Fitting a nanobody to a helical face of a DUF7674 protein

How do you cover a patch of aromatic and aliphatic side chains while also satisfying the polar groups mixed in among them? Burying hydrocarbon is favorable, but a carboxylate stripped of its water needs a new partner. That is the problem on this mostly helical site of a DUF7674 domain-containing protein from Hyphomicrobiales. All the structures and outcomes here reflect how a computer model sees the interface, and none comes from an experiment.

Target sequence (possibly one domain of the protein): MVEPPITREDMFAPLLAADESFRPLWSAFLEEWADEAELPLYIALHALDEHIQEYLEAGRNEKLDAIFSVVERWHLHGDHYVRVAATVGLLEGLQNRLGAKPDKMAALERRLGPDCRRWWKRLNRFWQGDTDALSGLADRPSSP

Starting nanobody: EVQLVESGGGLVQAGGSLRLSCVASGITLGYFYQAWYRQPPGNERDWVATIIGDIISYADSVKGRFTVSRDNAKNTLYLQMNSLEPEDTATYYCWDADRLIWGQGTLVTVSS

Here is the predicted structure of the unmutated complex.
């Protein structure tokens, strides 16, 4: 009935399935950090942000839709780490990259899934000083 | 107890320099995701710079004037601010994204 949550060890497998062209970046990350007991996955998310920005600039909407389908799963079915990583590890970086590019910002927002878009908006309020805007991010979502 | 404590803010004339520090306790900064944000009076927090592992990124408005570094031996994140302008006046915050922790901020005032 209840599926196990997506974990930090599992989260990139569906991303690579959705977009194989990310695999060289993922492999380089693994090779560079092979000696660490706990992989610093936010570095890989930073590389994913650059990858997403390249697709956005190239107008590759089908690639963006595939990636954000996976990000939607991270928000809906991820554990504590994955849900935080999907928001502050990934979306924060995208907001920072696109802050001076309102047309690109709007184009990206159109590719976000519904739950991802909710956290995108709450993250914007968090920057405005609403310290409660990220409440519940780490909690496993209950059934509504 | 886990906290980030910023210091080094103050009043400086335009064209001047300041170095901010953010000392972490209860956590290790390591190779993880830290950032500097700033909040000008009456405005939202604006992104300044991010360090993740060895990768450093800057907002366009500070590129070439501000430099981020991290000293893991001292568990301290730094922001070197050069060629300060009145528009740089803000409370500067240290952010650790992995742990969702803000510092309390340090005020920088740049007078003309």
């Amino acid at each position: 009935m209840v599926e196990p949550p997506i974990t930090r060890e599992d989260m990139f497998a569906p991303l690579l399935a959705a977009d194989e062209s990310f695999r060289p970046l993922w492999s380089a990350f693994l090779e560079e950090w092979a000696d660490e007991a706990e992989l610093p996955l936010y570095i890989a998310l930073h590389a994913l942000d650059e990858h997403i920005q390249e697709y956005l600039e190239a107008g590759r909407n089908e690639k963006l839709d595939a990636i954000f389908s996976v990000v939607e799963r991270w928000h809906l079915h991820g554990d504590h780490y994955v849900r935080v990583a999907a928001t502050v590890g990934l979306l924060e970086g995208l907001q920072n990259r696109l802050g001076a590019k309102p047309d690109k910002m709007a184009a990206l927002e159109r590719r976000l899934g519904p739950d991802c878009r909710r956290w995108w908006k709450r993250l914007n309020r968090f920057w405005q000083g609403d310290t409660d805007a990220l409440s519940g991010l780490a909690d496993r979502p209950s059934s509504p | 107890e886990v906290q980030l404590v910023e210091s080094g803010g103050g009043l400086v004339q335009a064209g001047g320099s300041l170095r901010l520090s953010c000392v972490a306790s209860g956590i290790t900064l390591g190779y993880f995701y830290q950032a500097w944000y700033r909040q000008p009076p009456g405005n939202e927090r604006d992104w300044v710079a991010t360090i993740i592992g060895d990768i450093i990124s800057y907002a366009d408005s500070v590129k070439g004037r501000f430099t981020v570094s991290r000293d893991n031996a001292k568990n301290t994140l730094y922001l070197q601010m050069n060629s300060l302008e009145p528009e740089d006046t803000a409370t500067y915050y240290c952010w650790d994204a992995d742990r969702l922790i803000w510092g309390q901020g340090t005020l920088v005032t740049v007078s003309s």

Numbering is sequential along each chain, with no antibody scheme. At the start, the binder's Tyr33, Tyr37 and Trp95 all hydrogen-bond to target Glu92. Its CDR2 lies against target Tyr42, Ile43 and His46, its CDR3 reaches target Val84 and Val88, and its framework meets target Asn96, Phe126, Trp127 and Gln128. Every swap is in the binder, and each candidate is compared with its parent, the best design up to that point.

1. Tyr33 to Arg, in CDR1, is predicted to bind much more tightly. The tyrosine lies against target Tyr42 and hydrogen-bonds to target Glu92. Arginine keeps the Tyr42 contact, forms a salt bridge with Glu92 and hydrogen-bonds to the target backbone at Val88 and Gly89. Giving the acid a positive partner probably outweighs the loss of a hydrogen bond between binder Glu44 and target Gln128. This candidate becomes the parent.

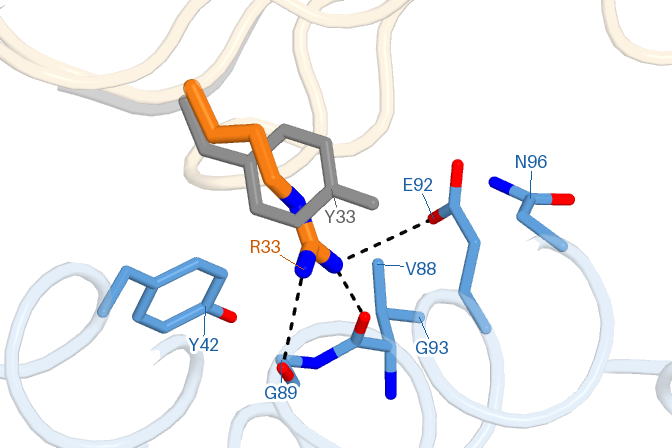
Tyr33 to Arg near target Tyr42, Val88, Gly89 and Glu92, with the old side chain gray, the new one orange and target residues blue. In every panel, a dashed line is a polar contact in that particular model; the discussion ignores those that don't recur across predictions.

2. Ile52 to Leu, in CDR2, is expected to reduce affinity sharply. Both isomers touch target Tyr42, Ile43 and His46, so the local contacts do not explain the drop. Binder Tyr31 does lose touch with target Glu36, and moving the branch point may shift how the loops sit. Ile52 stays.

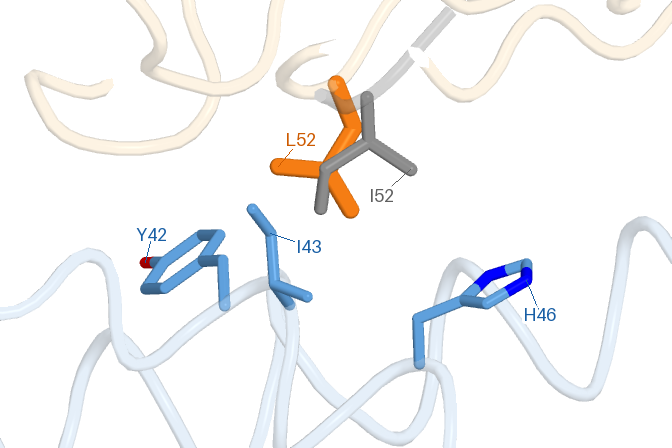
Ile52 to Leu beside target Tyr42, Ile43 and His46.

3. Arg33 to Trp with Ile55 to Met comes out far behind in the prediction. The model cannot place this binder reliably. Tryptophan has no charge to offer target Glu92, while methionine puts a more flexible chain where Ile55 rests on target His46. Either swap could be responsible, and both are dropped.

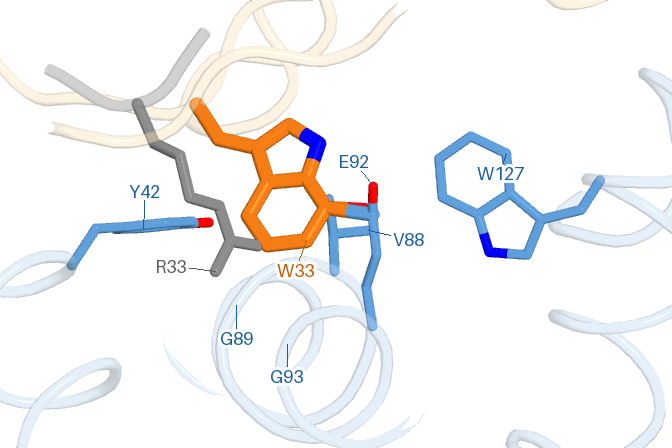
Arg33 to Trp among target Tyr42, Val88, Glu92 and Trp127.

4. Asp98 to Gly plus Leu100 to Ile, both in CDR3, is predicted to be very harmful. In the parent, Asp98 touches target Tyr42 and Leu100 covers target Val84 and Val88, but the candidate has no dependable bound arrangement. Glycine removes a side chain and may loosen the loop, though this pair alone cannot assign blame.

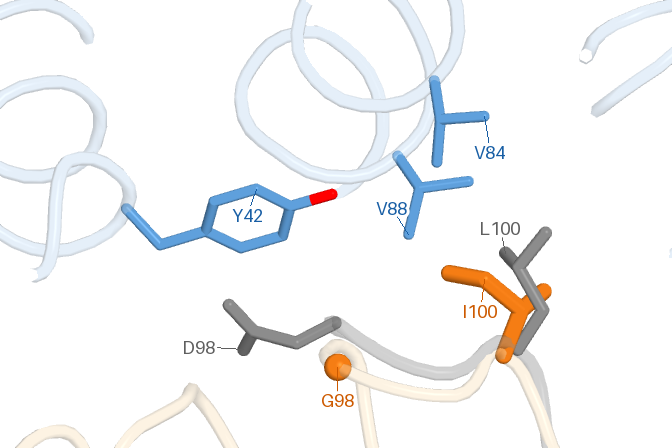
Asp98 to Gly and Leu100 to Ile, laid onto the parent's pose, with target Tyr42, Val84 and Val88.

5. With Ile52 to Asp, predicted binding is much weaker. No trustworthy complex emerges. The swap would put a short, strongly hydrated carboxylate where isoleucine covers target Tyr42, Ile43 and His46, likely giving up nonpolar contact and adding a desolvation cost.

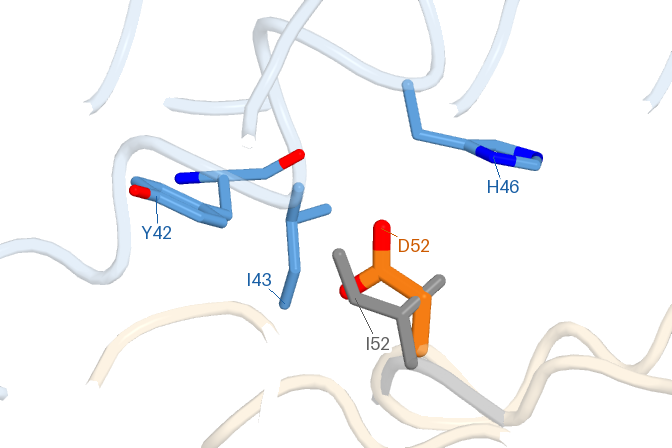
Ile52 to Asp, laid onto the parent's pose, with target Tyr42, Ile43 and His46.

6. Tyr31 to Phe in CDR1, together with Gly53 to Ala in CDR2, is expected to reduce affinity considerably. Phenylalanine keeps the ring's contacts with target Trp33, Glu36 and Pro40, but lacks the hydroxyl that hydrogen-bonds to Glu36. Gly53 only grazes target Ile43, whereas alanine touches both Ile43 and target Trp33. The added contact does not pay off, and the cost could lie in the missing hydroxyl or in a loop that needs glycine's flexibility.

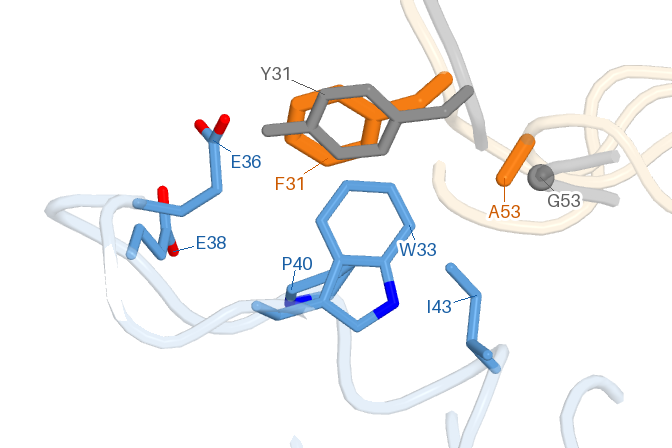
Tyr31 to Phe and Gly53 to Ala near target Trp33, Glu36, Pro40 and Ile43.

7. Ile52 to Phe falls well behind the parent in the prediction. The model finds no convincing way to dock it. A ring might seem a natural partner for target Tyr42 and His46, but with leucine also faring poorly, this spot appears to select for shape as well as hydrophobicity.

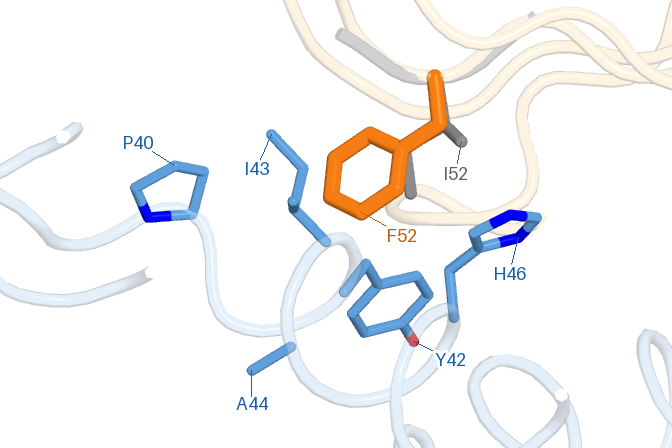
Ile52 to Phe, laid onto the parent's pose, with target Tyr42, Ile43, Ala44 and His46.

8. Ile52 to Asn combined with Gly53 to Leu is predicted to bind far more weakly. The binder sits differently on the target: Asn52 has no lasting partner, and Leu53 meets target His80, away from Ile43. Losing the isoleucine's nonpolar surface or adding bulk next to it could each unseat CDR2.

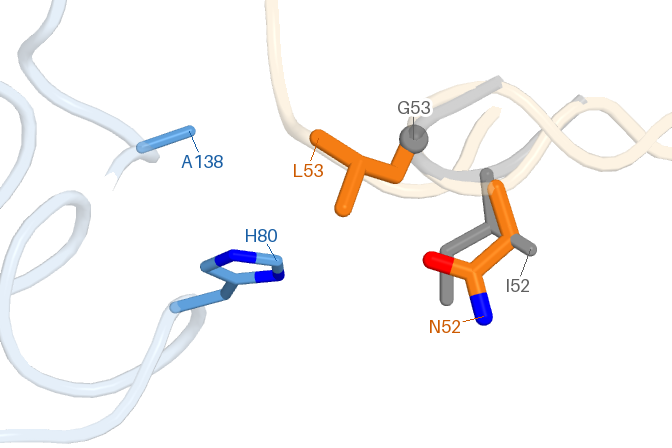
Ile52 to Asn and Gly53 to Leu near target His80 and Ala138, with the old binder laid onto the new pose.

9. Ala97 to Tyr, in CDR3, is predicted to do substantial harm. Alanine only brushes target Tyr42, Val88 and Glu92, which can look like room to grow. Yet with tyrosine the model settles on no reliable complex, suggesting that the gap is too narrow for a ring.

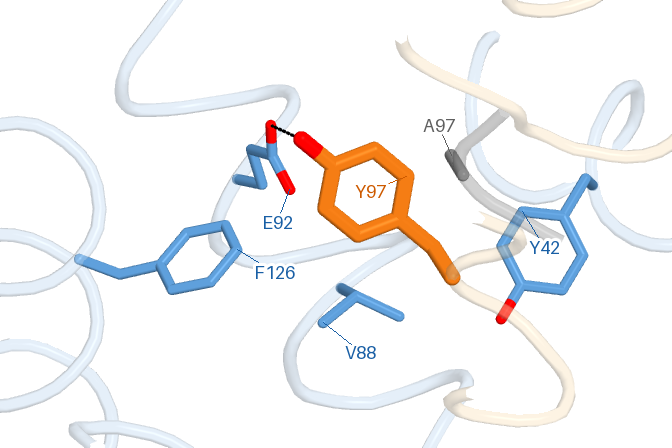
Ala97 to Tyr among target Tyr42, Val88, Glu92 and Phe126.

10. Returning Arg33 to Tyr while swapping Gly53 to Val is expected to cut affinity steeply. The salt bridge to target Glu92 reverts to a neutral hydrogen bond, and the bonds to the target backbone go. Valine reaches target Trp33, Pro40 and Ile43, but binder Tyr31 leaves target Trp33 and binder Ile55 leaves target His46. Candidate 1 already shows tyrosine trailing arginine, so valine fails to compensate, whatever its own effect.

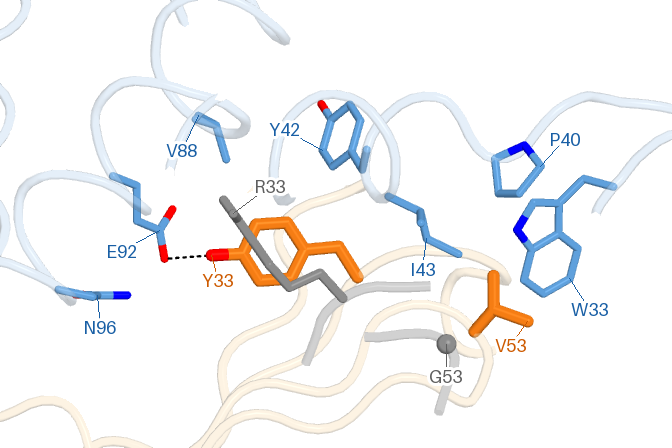
Arg33 to Tyr and Gly53 to Val with target Trp33, Pro40, Tyr42, Ile43 and Glu92.

11. Ala97 to Leu also comes out far behind in the prediction. Its placement on the target is uncertain. Leucine should suit target Val88 chemically, so the likelier trouble is bulk, perhaps crowding the polar contacts around target Glu92.

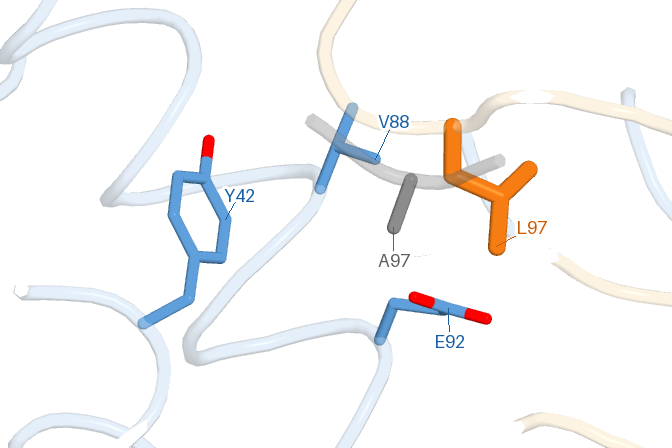
Ala97 to Leu beside target Tyr42, Val88 and Glu92.

12. For Arg33 to Asn, the model predicts much weaker binding. Asparagine still touches target Tyr42, but the salt bridge and backbone hydrogen bonds vanish, and binder Tyr31 loses target Glu36. A short, neutral amide apparently cannot stand in for a long, charged side chain.

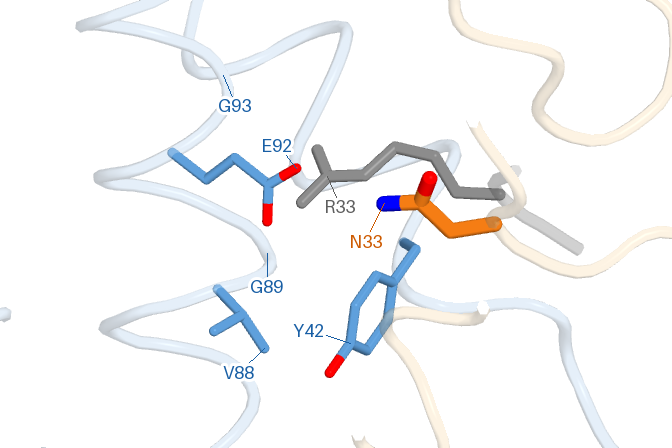
Arg33 to Asn near target Tyr42, Val88, Gly89 and Glu92.

13. Arg33 to Ile is expected to reduce affinity greatly. Here the model offers no credible binding mode. Isoleucine's side chain can neither pair with target Glu92 nor donate hydrogen bonds to the nearby backbone, which probably leaves those groups less well satisfied.

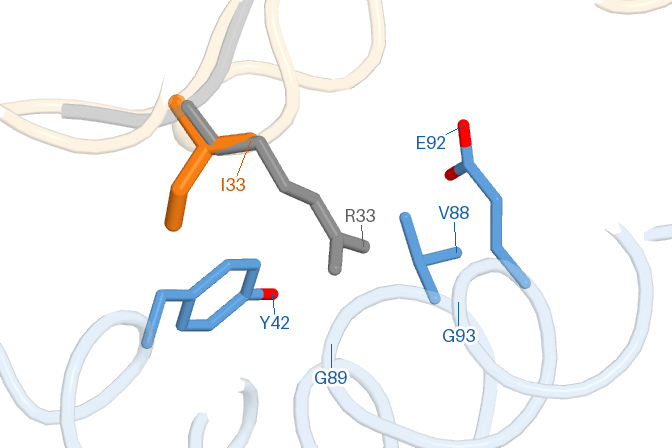
Arg33 to Ile, laid onto the parent's pose, with target Tyr42, Val88, Gly89 and Glu92.

14. Ala97 to His is predicted to be strongly harmful. Histidine could in principle hydrogen-bond to target Glu92, but no well-defined complex appears. Tyrosine, leucine and histidine differ in polarity and all exceed alanine in size, so lack of space is the simplest reading.

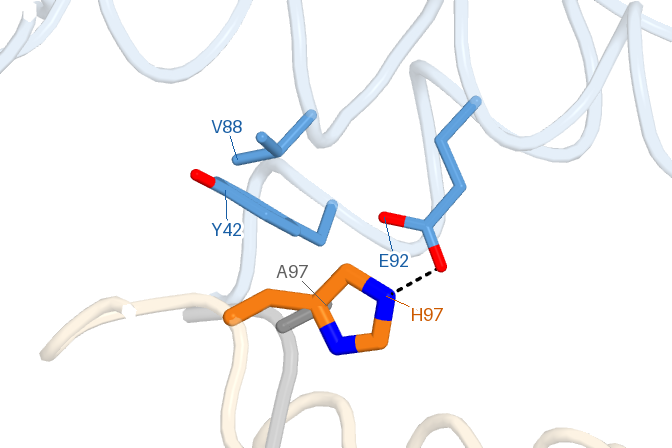
Ala97 to His beside target Tyr42, Val88 and Glu92.

15. Phe32 to Leu in CDR1, with Asp98 to Gln in CDR3, is expected to enhance affinity greatly. Phe32 has no consistent target partner, whereas leucine reaches target Tyr42. Asp98 simply touches Tyr42, while the longer, neutral glutamine hydrogen-bonds to it and extends to target Tyr81 and Val84. Fuller coverage of this largely nonpolar patch plausibly explains the gain, though the credit cannot be divided. Binder Tyr31 loses target Glu36, and Arg33 gives up its backbone hydrogen bonds while keeping the salt bridge, so those lost contacts seem dispensable here. Both swaps join Arg33 in the new parent.

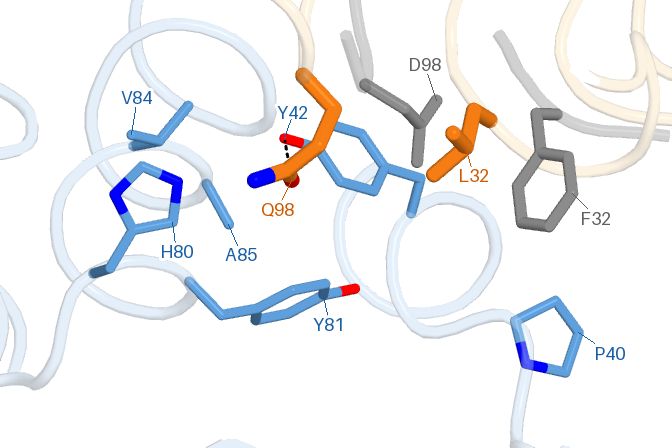
Phe32 to Leu and Asp98 to Gln near target Pro40, Tyr42, Tyr81 and Val84.

16. Arg33 to Leu plus Ala97 to Met lands far behind the new parent in the prediction. The model cannot dock it with any certainty. One swap removes the charge paired with target Glu92, and the other enlarges an alanine that now sits against target Val88. Both resemble earlier unfavorable swaps, but their shares are unknown.

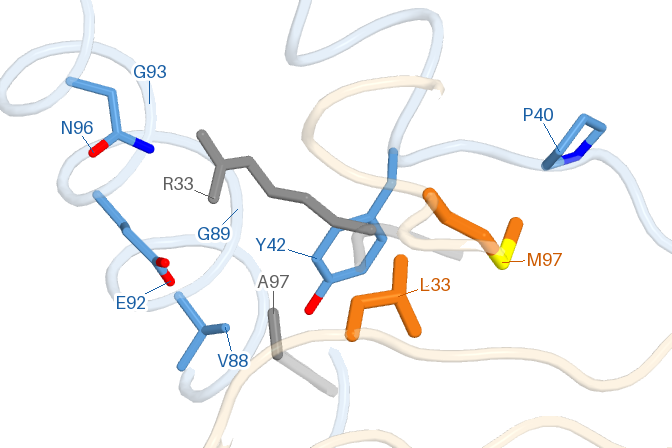
Arg33 to Leu and Ala97 to Met among target Tyr42, Val88, Gly89 and Glu92.

17. Leu100 to Ile is predicted to be harmless, with no clear gain. Leucine touches target Val88 and Leu137, while isoleucine touches target Val84 instead, apparently an even trade. Binder Gln98 loses its hydrogen bond to target Tyr42 and its contact with target Tyr81 at no evident cost. This tolerance points toward Gly98 as the problem in candidate 4, although the parent differs. Leu100 stays.

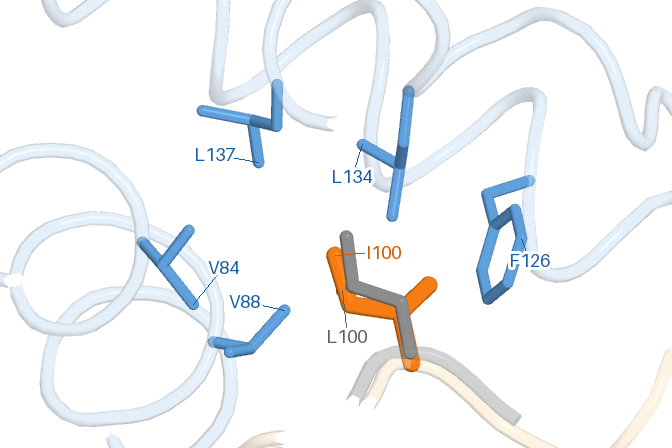
Leu100 to Ile near target Val84, Val88, Phe126 and Leu137.

18. Gln98 to Ile is predicted to bind more weakly. Isoleucine still touches target Tyr42, but loses the hydrogen bond and the reach to target Tyr81 and Val84, and binder Tyr31 slips off target Pro40. Since candidate 17 tolerates losing that hydrogen bond, glutamine's length and fit may matter as much as its amide. Gln98 is kept.

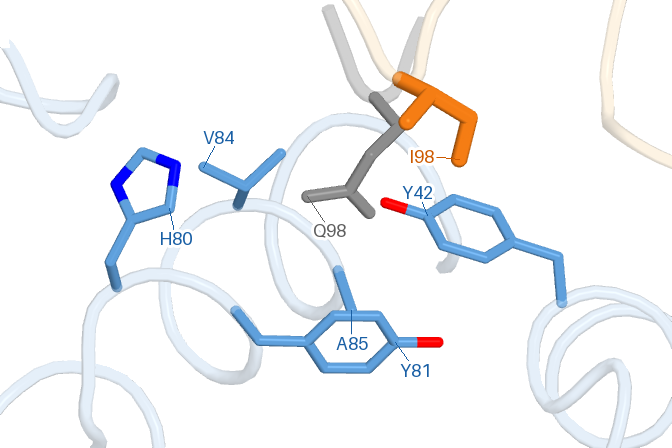
Gln98 to Ile beside target Tyr42, Tyr81 and Val84.

The best design overall is candidate 15, which carries Phe32 to Leu, Tyr33 to Arg and Asp98 to Gln. It has a confidently modelled interface and is predicted to bind much more tightly than the starting nanobody.

Final sequence: EVQLVESGGGLVQAGGSLRLSCVASGITLGYLRQAWYRQPPGNERDWVATIIGDIISYADSVKGRFTVSRDNAKNTLYLQMNSLEPEDTATYYCWDAQRLIWGQGTLVTVSS

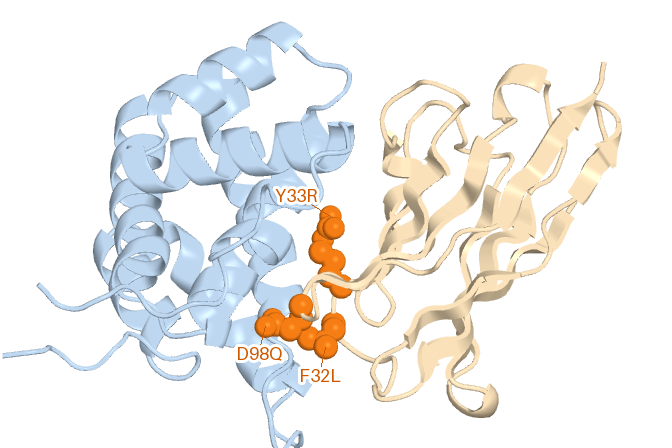
The whole final complex, with the target pale blue, the binder pale orange and the side chains that differ from the start shown as orange spheres.

So what does this target want? The predictions favor a long, positive side chain at binder position 33, with arginine pairing with target Glu92 alongside hydrogen bonds from binder Tyr37 and Trp95. They also favor surrounding target Tyr42 with the binder's Leu32, Arg33, Ile52 and Gln98. Position 52 prefers isoleucine's particular shape, and position 98 does best with glutamine's long, neutral chain, while Leu32 is supported only in combination with it. Position 97 should stay small, and position 100 accepts leucine or isoleucine against the target's valines.

The binder's Tyr31, Gly53 and Ile55 are reasonable to keep, though none is tested alone. Its framework contacts, including Trp102 against target Phe126 and Trp127 and the backbone hydrogen bond from Arg45 to target Trp127, persist in the final model but are never varied. The predictions argue against removing the charge at binder position 33, reshaping or adding charge at 52, and enlarging 97 just because alanine makes little contact.